# Reading a Helical Surface: Binder Edits Against an ABC Transporter ATP-Binding Protein

The surface this binder covers is mostly helical, with greasy stretches of leucine, valine and phenylalanine bordered by arginines, lysines and a few acids. It belongs to an ABC transporter ATP-binding protein from the TACK group, possibly one domain of it.

Target sequence: MPAYPSSGVSQVFGLLDVLRAYTGKTSVAKLNIDLHLDIDDLLPPIATAELLELVTVKDGEISLTESGRKILSAKMPARKLIIGQQLREVDLYKKILKDLEKKKRLSLVDVEELIEGAYGPFKDVHDGVRLVVRWGVFADLFDYDGAGIILHKTSTTAS

The binder is a 67-residue minibinder: two helices joined by a loop. Helix 1 and helix 2 both lie against the target, and the loop reaches its arginine-rich side.

Starting binder: SEEEEKEENFKILIELVAIAFKALRKRFDPFAPGSEISNNKKADKEEEEGIDLFREIVKSLIKIYTN

Here is the predicted structure of the unmutated complex.
Amino acid sequence: MPAYPSSGVSQVFGLLDVLRAYTGKTSVAKLNIDLHLDIDDLLPPIATAELLELVTVKDGEISLTESGRKILSAKMPARKLIIGQQLREVDLYKKILKDLEKKKRLSLVDVEELIEGAYGPFKDVHDGVRLVVRWGVFADLFDYDGAGIILHKTSTTAS
Amino acid sequence: SEEEEKEENFKILIELVAIAFKALRKRFDPFAPGSEISNNKKADKEEEEGIDLFREIVKSLIKIYTN
Repeated sequence: MPAYPSSGVSQVFGLLDVLRAYTGKTSVAKLNIDLHLDIDDLLPPIATAELLELVTVKDGEISLTESGRKILSAKMPARKLIIGQQLREVDLYKKILKDLEKKKRLSLVDVEELIEGAYGPFKDVHDGVRLVVRWGVFADLFDYDGAGIILHKTSTTAS
Repeated sequence: SEEEEKEENFKILIELVAIAFKALRKRFDPFAPGSEISNNKKADKEEEEGIDLFREIVKSLIKIYTN
């Protein structure tokens, strides 16, 4: 089943900066020893960065990808574009955007149902909705208007 | 000694990085009152400022490594 973001935008970007300080590669164990960041501090941003293909994780070792390095060298507008490209490859966001193209609007309950349809019900789904919406809004995939999400108004061509 | 001061400063900087990294966990709440499109611009600015500050802290750590 596809994952969804479990950490916010700033902490994911901060993780990338930390990795750059370790020349683009380090282990969770080394981060724990050096920075006193335990698994609960590190797993959500690592998992989110991996979902977005900004890092790879193998045998406890975390490495920047080319996309992760591009984020580090980019200004905010380019970061939004890169993240948008990556989010469009995430199955949950494909479903969200497909439904938005068809319905023009999704309520927060609609988003919650999409998340639970992909992963089953769980008690932290409201935090999931918040993160899913935040990342999509950050990447200009859609806007939040106080009641739900709608396609971003500066989109080029609607189908 | 200078070596001891460098190690003390490094430990302090590591603690600052850890604290600052945890502080980045702060989340934009799109559901809070007044979280329309104009609040999205404010959230972007706050995130950029937080990311820029954190990057400066990490750069200080890099300087110590590379002396």

Every structure and every effect described here is computed, not measured: the effects rest on how a structure prediction model scores the interface. Each mutant is compared with the incumbent, the best design so far, which at first is the starting binder.

## 1. D29M with E47R

Q: Is binding to the target enhanced by the D29M, E47R double mutant?

A: No, predicted binding is greatly diminished, and the incumbent stays. In the incumbent, the loop's Asp29 forms a salt bridge with the target's Arg130. On helix 2, Glu47 pairs with the target's Arg134 and hydrogen-bonds to Ser10. The mutant can't be placed reliably, so its new contacts are unknown. A likely reason is charge: both edits remove an acid that faces an arginine, and E47R puts a positive charge there instead.

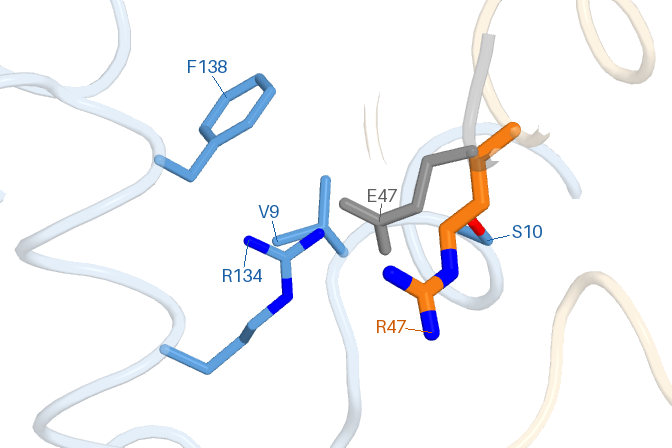
Close-up of E47R, with the old side chain in gray, the new one in orange and the target's Val9, Ser10, Arg134 and Phe138 in blue. Each close-up shows one of several predicted models, with close polar atoms joined by dashes; the text follows the consensus of the predictions, so the two can differ.

## 2. E47A with R55K

Q: Does combining E47A and R55K sacrifice binding strength?

A: Yes, a great deal of predicted strength is sacrificed, so the incumbent stays. Both residues sit on helix 2. Glu47 holds the target's Ser10 and Arg134, while Arg55 forms a salt bridge with Asp17 and hydrogen-bonds to the backbone of Leu72. Again the model finds no trustworthy placement. Alanine can't replace glutamate's charge or hydrogen bonds, which may be part of the problem, but the two edits can't be separated.

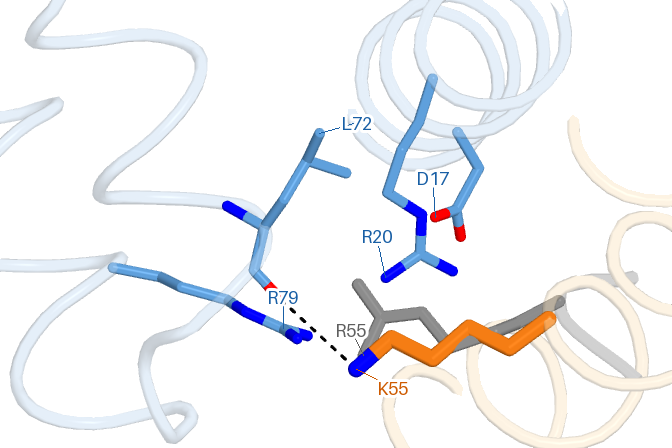
Close-up of R55K beside the target's Asp17, Arg20, Leu72 and Arg79.

## 3. D44E with I62W

Q: Do D44E and I62W, both on helix 2, cost us anything in binding to the target?

A: No, the mutant gains a lot of predicted binding and becomes the incumbent. Asp44 had salt bridges with the target's Lys80 and Arg134; Glu44 only grazes Val137. Ile62 touched Ala21, and Trp62 covers Ala21 and Thr23. The binder also shifts, bringing Phe10 and Ile14 onto the target's Tyr22. Tryptophan's larger surface may help, but the shift and the paired edits leave the cause open.

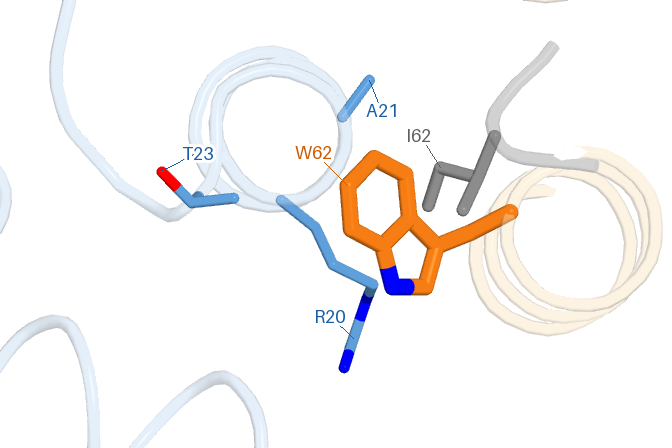
Close-up of I62W beside the target's Arg20, Ala21 and Thr23.

## 4. R25M

Q: What's the predicted binding outcome of R25M, on helix 1?

A: A plain improvement, and Met25 joins the incumbent. Arg25 lay against the target's Gln11 and formed a salt bridge with Asp41. Met25 gives up that bridge but touches Gln11 and Leu37, and its backbone hydrogen-bonds to Gln11. Nearby, Lys22 loses its contacts with His36. A nonpolar side chain probably suits this spot near Leu37 better than a charged one.

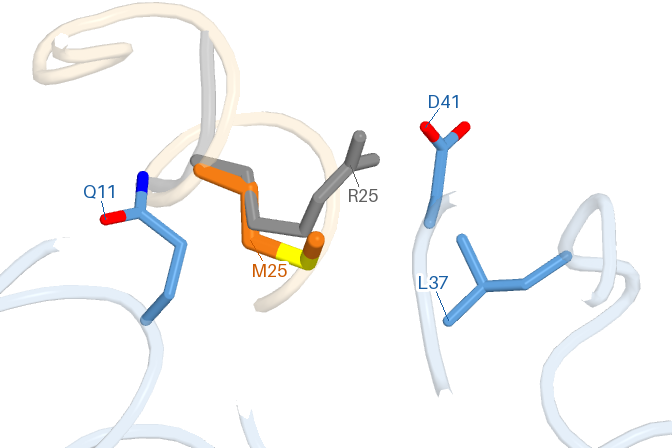
Close-up of R25M beside the target's Gln11, Leu37 and Asp41.

## 5. I51K

Q: Would the I51K mutant hurt the binder's grip on the target?

A: Yes, it is predicted to weaken binding severely, and the incumbent stays. Ile51, on helix 2, nestles against the target's Val9, Ser10, Phe13 and Met76. With Lys51 the model can't settle on a placement. The edit is alone here, so the loss is its own: a charged side chain is likely a poor match for such nonpolar neighbors.

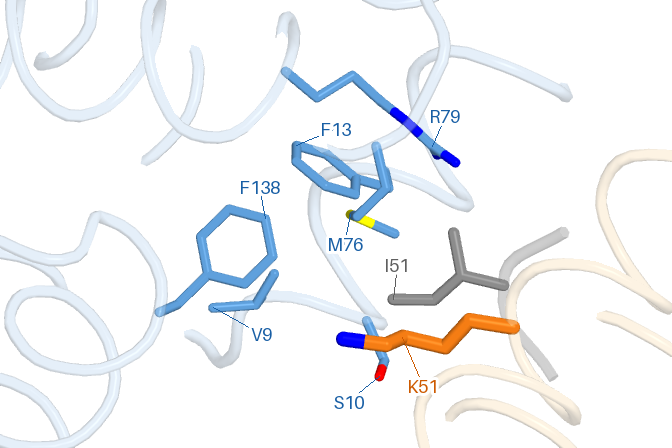
Close-up of I51K beside the target's Val9, Ser10, Phe13, Met76, Arg79 and Phe138.

## 6. P30Y with R55L

Q: Evaluate the effect of P30Y and R55L together on the affinity of the binder for the target.

A: Predicted affinity decreases sharply; the incumbent stays. In the loop, Pro30 touches the target's Gly8 and Leu131, and its backbone hydrogen-bonds to Arg130. Tyr30 leans on Arg134 instead. On helix 2, Leu55 still touches Asp17 but loses Arg55's salt bridge to it and the hydrogen bonds to the backbone of Ile71, Leu72 and Ala74. Leucine's side chain can't make such polar contacts, a probable factor, though the edits share the blame.

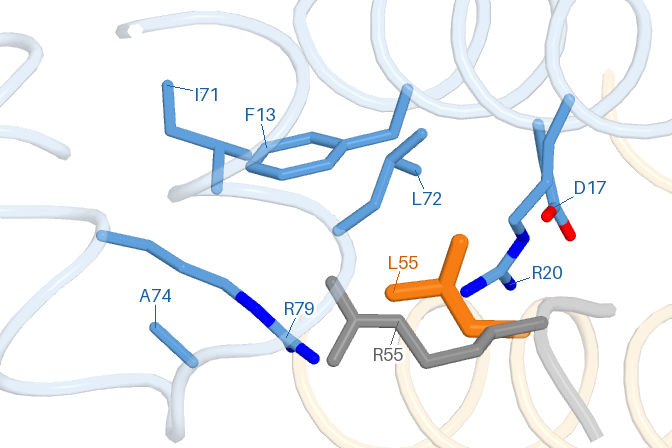
Close-up of R55L beside the target's Phe13, Asp17, Arg20, Ile71, Leu72, Ala74 and Arg79.

## 7. F10Y with S35G

Q: Is binding to the target enhanced by the F10Y, S35G double mutant?

A: No, predicted binding is essentially unaltered, and the incumbent stays. On helix 1, Phe10 rests on the target's Tyr22; Tyr10 instead hydrogen-bonds to the backbone of Ala21. In the loop, residue 35 keeps its backbone hydrogen bond to Arg130. That contact doesn't need serine's side chain, which may be why glycine is tolerated.

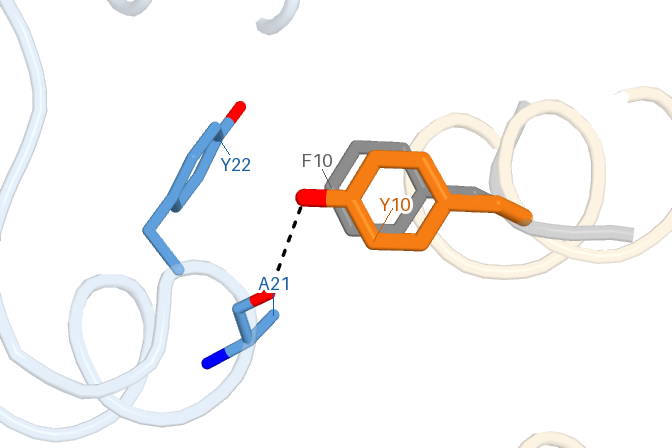
Close-up of F10Y beside the target's Ala21 and Tyr22.

## 8. I14L with I51V

Q: Does pairing I14L on helix 1 with I51V on helix 2 sacrifice binding strength?

A: Yes, some predicted strength is plainly sacrificed, and the incumbent stays. Leu14 keeps Ile14's contacts with the target's Tyr22 and Asp34. Val51 still meets Ser10, Phe13 and Met76 but loses Val9. Valine is smaller than isoleucine, so it may fill this nonpolar site less well, though the pair can't be untangled.

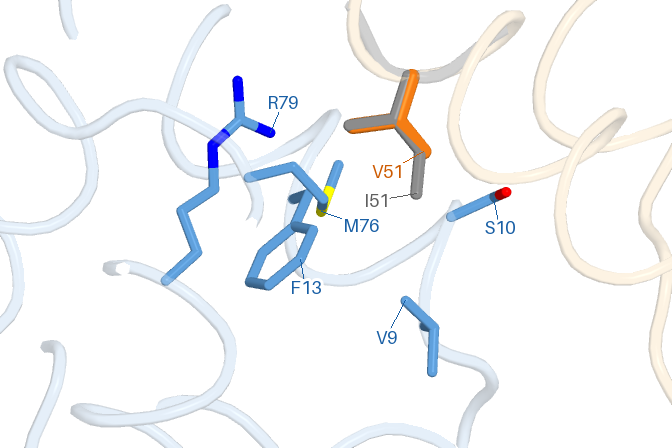
Close-up of I51V beside the target's Val9, Ser10, Phe13, Met76 and Arg79.

## 9. L24S with P30Y

Q: Do L24S on helix 1 and P30Y in the loop cost us anything in binding to the target?

A: Yes, much of the predicted binding is lost, so the incumbent stays. Leu24 touches the target's Ser10, whereas Ser24 makes no lasting contact. Tyr30 keeps Gly8 and Leu131 and adds Arg134, but loses the backbone hydrogen bond to Arg130. Serine's small side chain may simply fall short of the surface, but neither edit can be blamed alone.

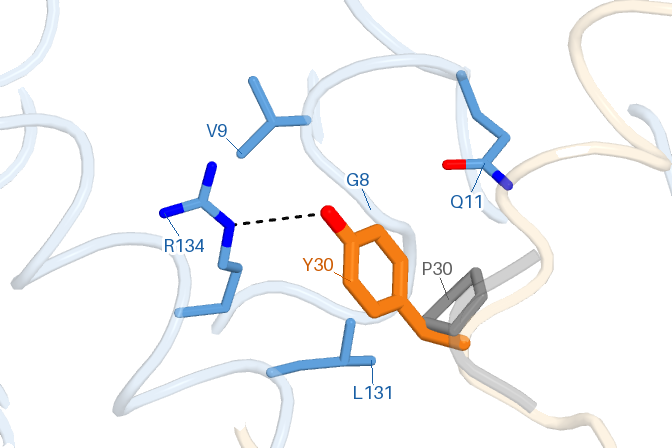
Close-up of P30Y beside the target's Gly8, Val9, Gln11, Leu131 and Arg134.

## 10. A18L with R55K

Q: What's the predicted binding outcome of A18L on helix 1 plus R55K on helix 2?

A: A large reduction; the incumbent stays. Ala18 touches only the target's Leu35, while Leu18 also reaches Val18 and Asp34. Lys55 keeps hydrogen bonds to the backbone of Leu72 and Ala74 but drops the salt bridge with Asp17. That lost pairing may matter more than leucine's extra contacts, but the edits aren't isolated.

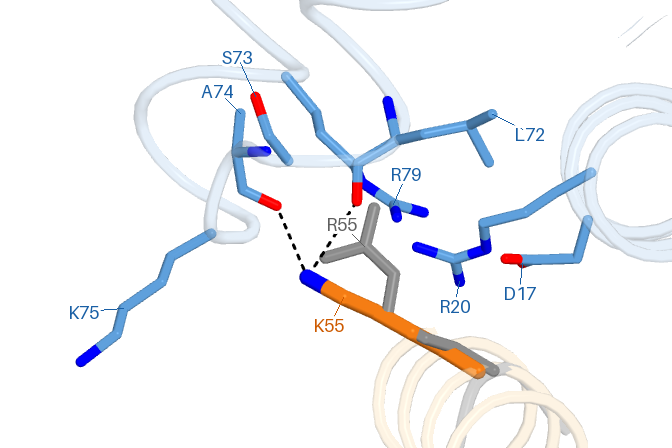
Close-up of R55K beside the target's Asp17, Arg20, Leu72, Ser73, Ala74, Lys75 and Arg79.

## 11. M25V

Q: Would the M25V mutant, on helix 1, hurt the binder's grip on the target?

A: No, binding is predicted to hold steady, and the incumbent stays. Val25 keeps the backbone hydrogen bond to the target's Gln11 and still touches that residue, but no longer reaches Leu37. Both side chains are nonpolar, which probably matters more here than their difference in length.

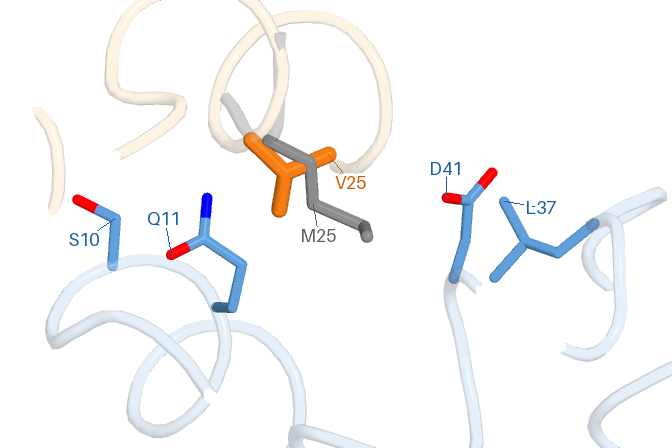
Close-up of M25V beside the target's Ser10, Gln11, Leu37 and Asp41.

## 12. E44L with R55S

Q: Evaluate the effect of E44L and R55S, both on helix 2, on the affinity of the binder for the target.

A: There is no discernible effect on predicted affinity, and the incumbent stays. Glu44 hardly meets the target's Arg134 and Val137; Leu44 rests on Arg134. Ser55 gives up Arg55's salt bridge but hydrogen-bonds to Asp17 and Arg20. Arg55 also sits near two like charges, Arg20 and Arg79, so removing its charge may offset some of the loss.

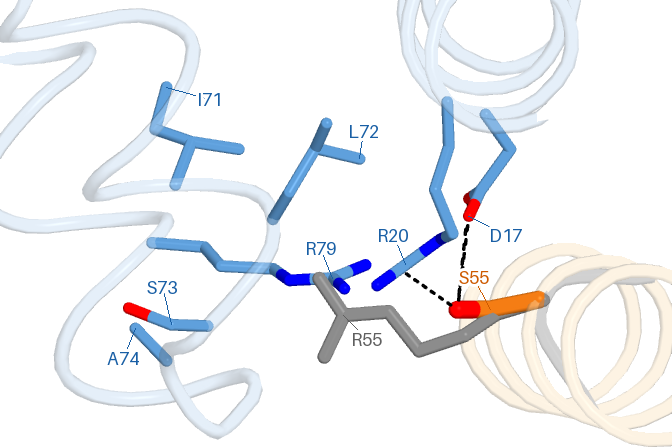
Close-up of R55S beside the target's Asp17, Arg20, Ile71, Leu72, Ser73, Ala74 and Arg79.

## 13. F21H with M25F

Q: Is binding to the target enhanced by the F21H, M25F double mutant, with both edits on helix 1?

A: No, predicted binding is greatly diminished, and the incumbent stays. Phe21 covers the target's Gly14, Leu15, Val18, Leu35 and Leu37. His21 turns to Gln11 and the backbone of Ser10. Phe25 touches Ser10 but loses Met25's contacts with Gln11 and Leu37. Histidine is more polar than phenylalanine, so it is probably a poorer partner for those leucines, though M25F may contribute.

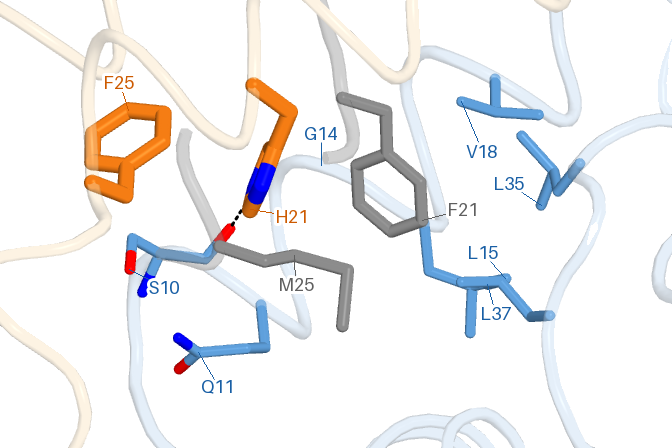
Close-up of F21H and M25F beside the target's Ser10, Gln11, Gly14, Leu15, Val18, Leu35 and Leu37.

## 14. E47Y

Q: Does E47Y, on helix 2, sacrifice binding strength?

A: Yes, predicted strength is plainly sacrificed, and the incumbent stays. Tyr47 keeps the hydrogen bonds to the target's Ser10 and leans on Arg134, but the salt bridge with Arg134 is gone. Tyrosine lacks glutamate's negative charge, the likeliest reason for the drop. Phe28 also loses its contacts with Ser10 and Gln11.

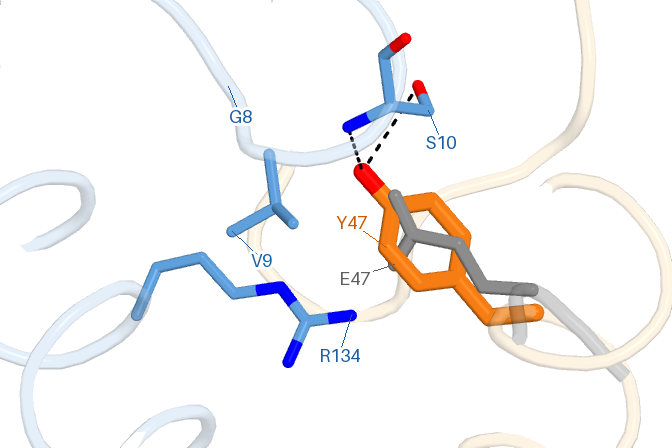
Close-up of E47Y beside the target's Gly8, Val9, Ser10 and Arg134.

## 15. N40D with W62I

Q: Do N40D in the loop and W62I on helix 2 cost us anything in binding to the target?

A: No, the mutant plainly gains predicted binding and becomes the incumbent. Residue 40 makes no lasting contact before or after. Trp62 touches the target's Ala21; Ile62, the residue the starting binder had, touches both Arg20 and Ala21. The smaller side chain may settle better here, but the contacts don't fully explain the gain or rule out a role for Asp40.

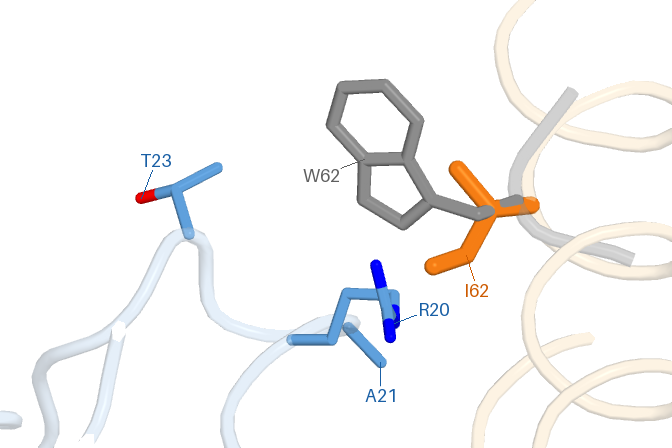
Close-up of W62I beside the target's Arg20, Ala21 and Thr23.

## 16. A18L with E47R

Q: What's the predicted binding outcome of A18L on helix 1 plus E47R on helix 2?

A: A large reduction; the incumbent stays. Leu18 gains contacts with the target's Val18 and Asp34, yet the binder shifts and Phe21 and Lys22 lose Leu37. Arg47 scarcely reaches Ser10 and has no salt bridge with Arg134. Two positive charges facing each other are a likely cause, although A18L could add to it.

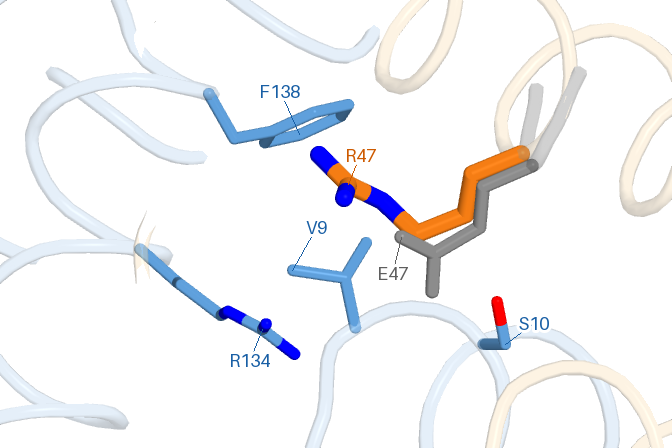
Close-up of E47R beside the target's Val9, Ser10, Arg134 and Phe138.

## The best design

The best design is the N40D, W62I mutant. It differs from the starting binder by R25M, N40D and D44E, and its predicted binding is far stronger.

Final binder: SEEEEKEENFKILIELVAIAFKALMKRFDPFAPGSEISNDKKAEKEEEEGIDLFREIVKSLIKIYTN

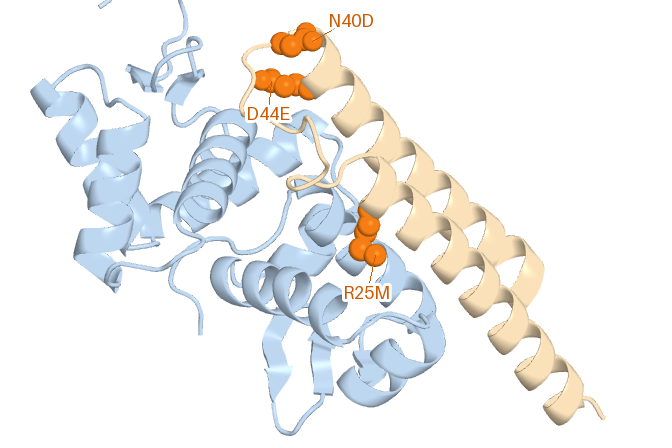
The whole final complex, with the target in pale blue, the binder in pale orange and the side chains that differ from the start as orange spheres.

## What this target wants from a binder

The predictions favor a greasy core with well-placed charges around it. The clearest nonpolar position is 51, where isoleucine meets Val9, Phe13 and Met76: lysine alone is ruinous there, and valine appears only in a weaker pair. Position 21 seems to want phenylalanine against the target's leucines, though histidine was tried only alongside M25F. Position 25 favors methionine or valine over arginine.

Position 47 wants a negative charge for Arg134 and hydrogen bonds to Ser10. Tyrosine alone weakens it, and alanine and arginine appear only in pairs that fail badly.

Other positions carry more doubt. Arg55 pairs with Asp17, and pairs containing lysine or leucine there do badly, yet serine is tolerated alongside E44L. Leu24, Pro30 and Ala18 look worth keeping, but their replacements were never tested alone. Position 62 accepts isoleucine or tryptophan, and the separate effects of D44E and N40D remain unknown.

Above all, the predictions advise against burying a charge at position 51 or facing Arg134 with another positive side chain.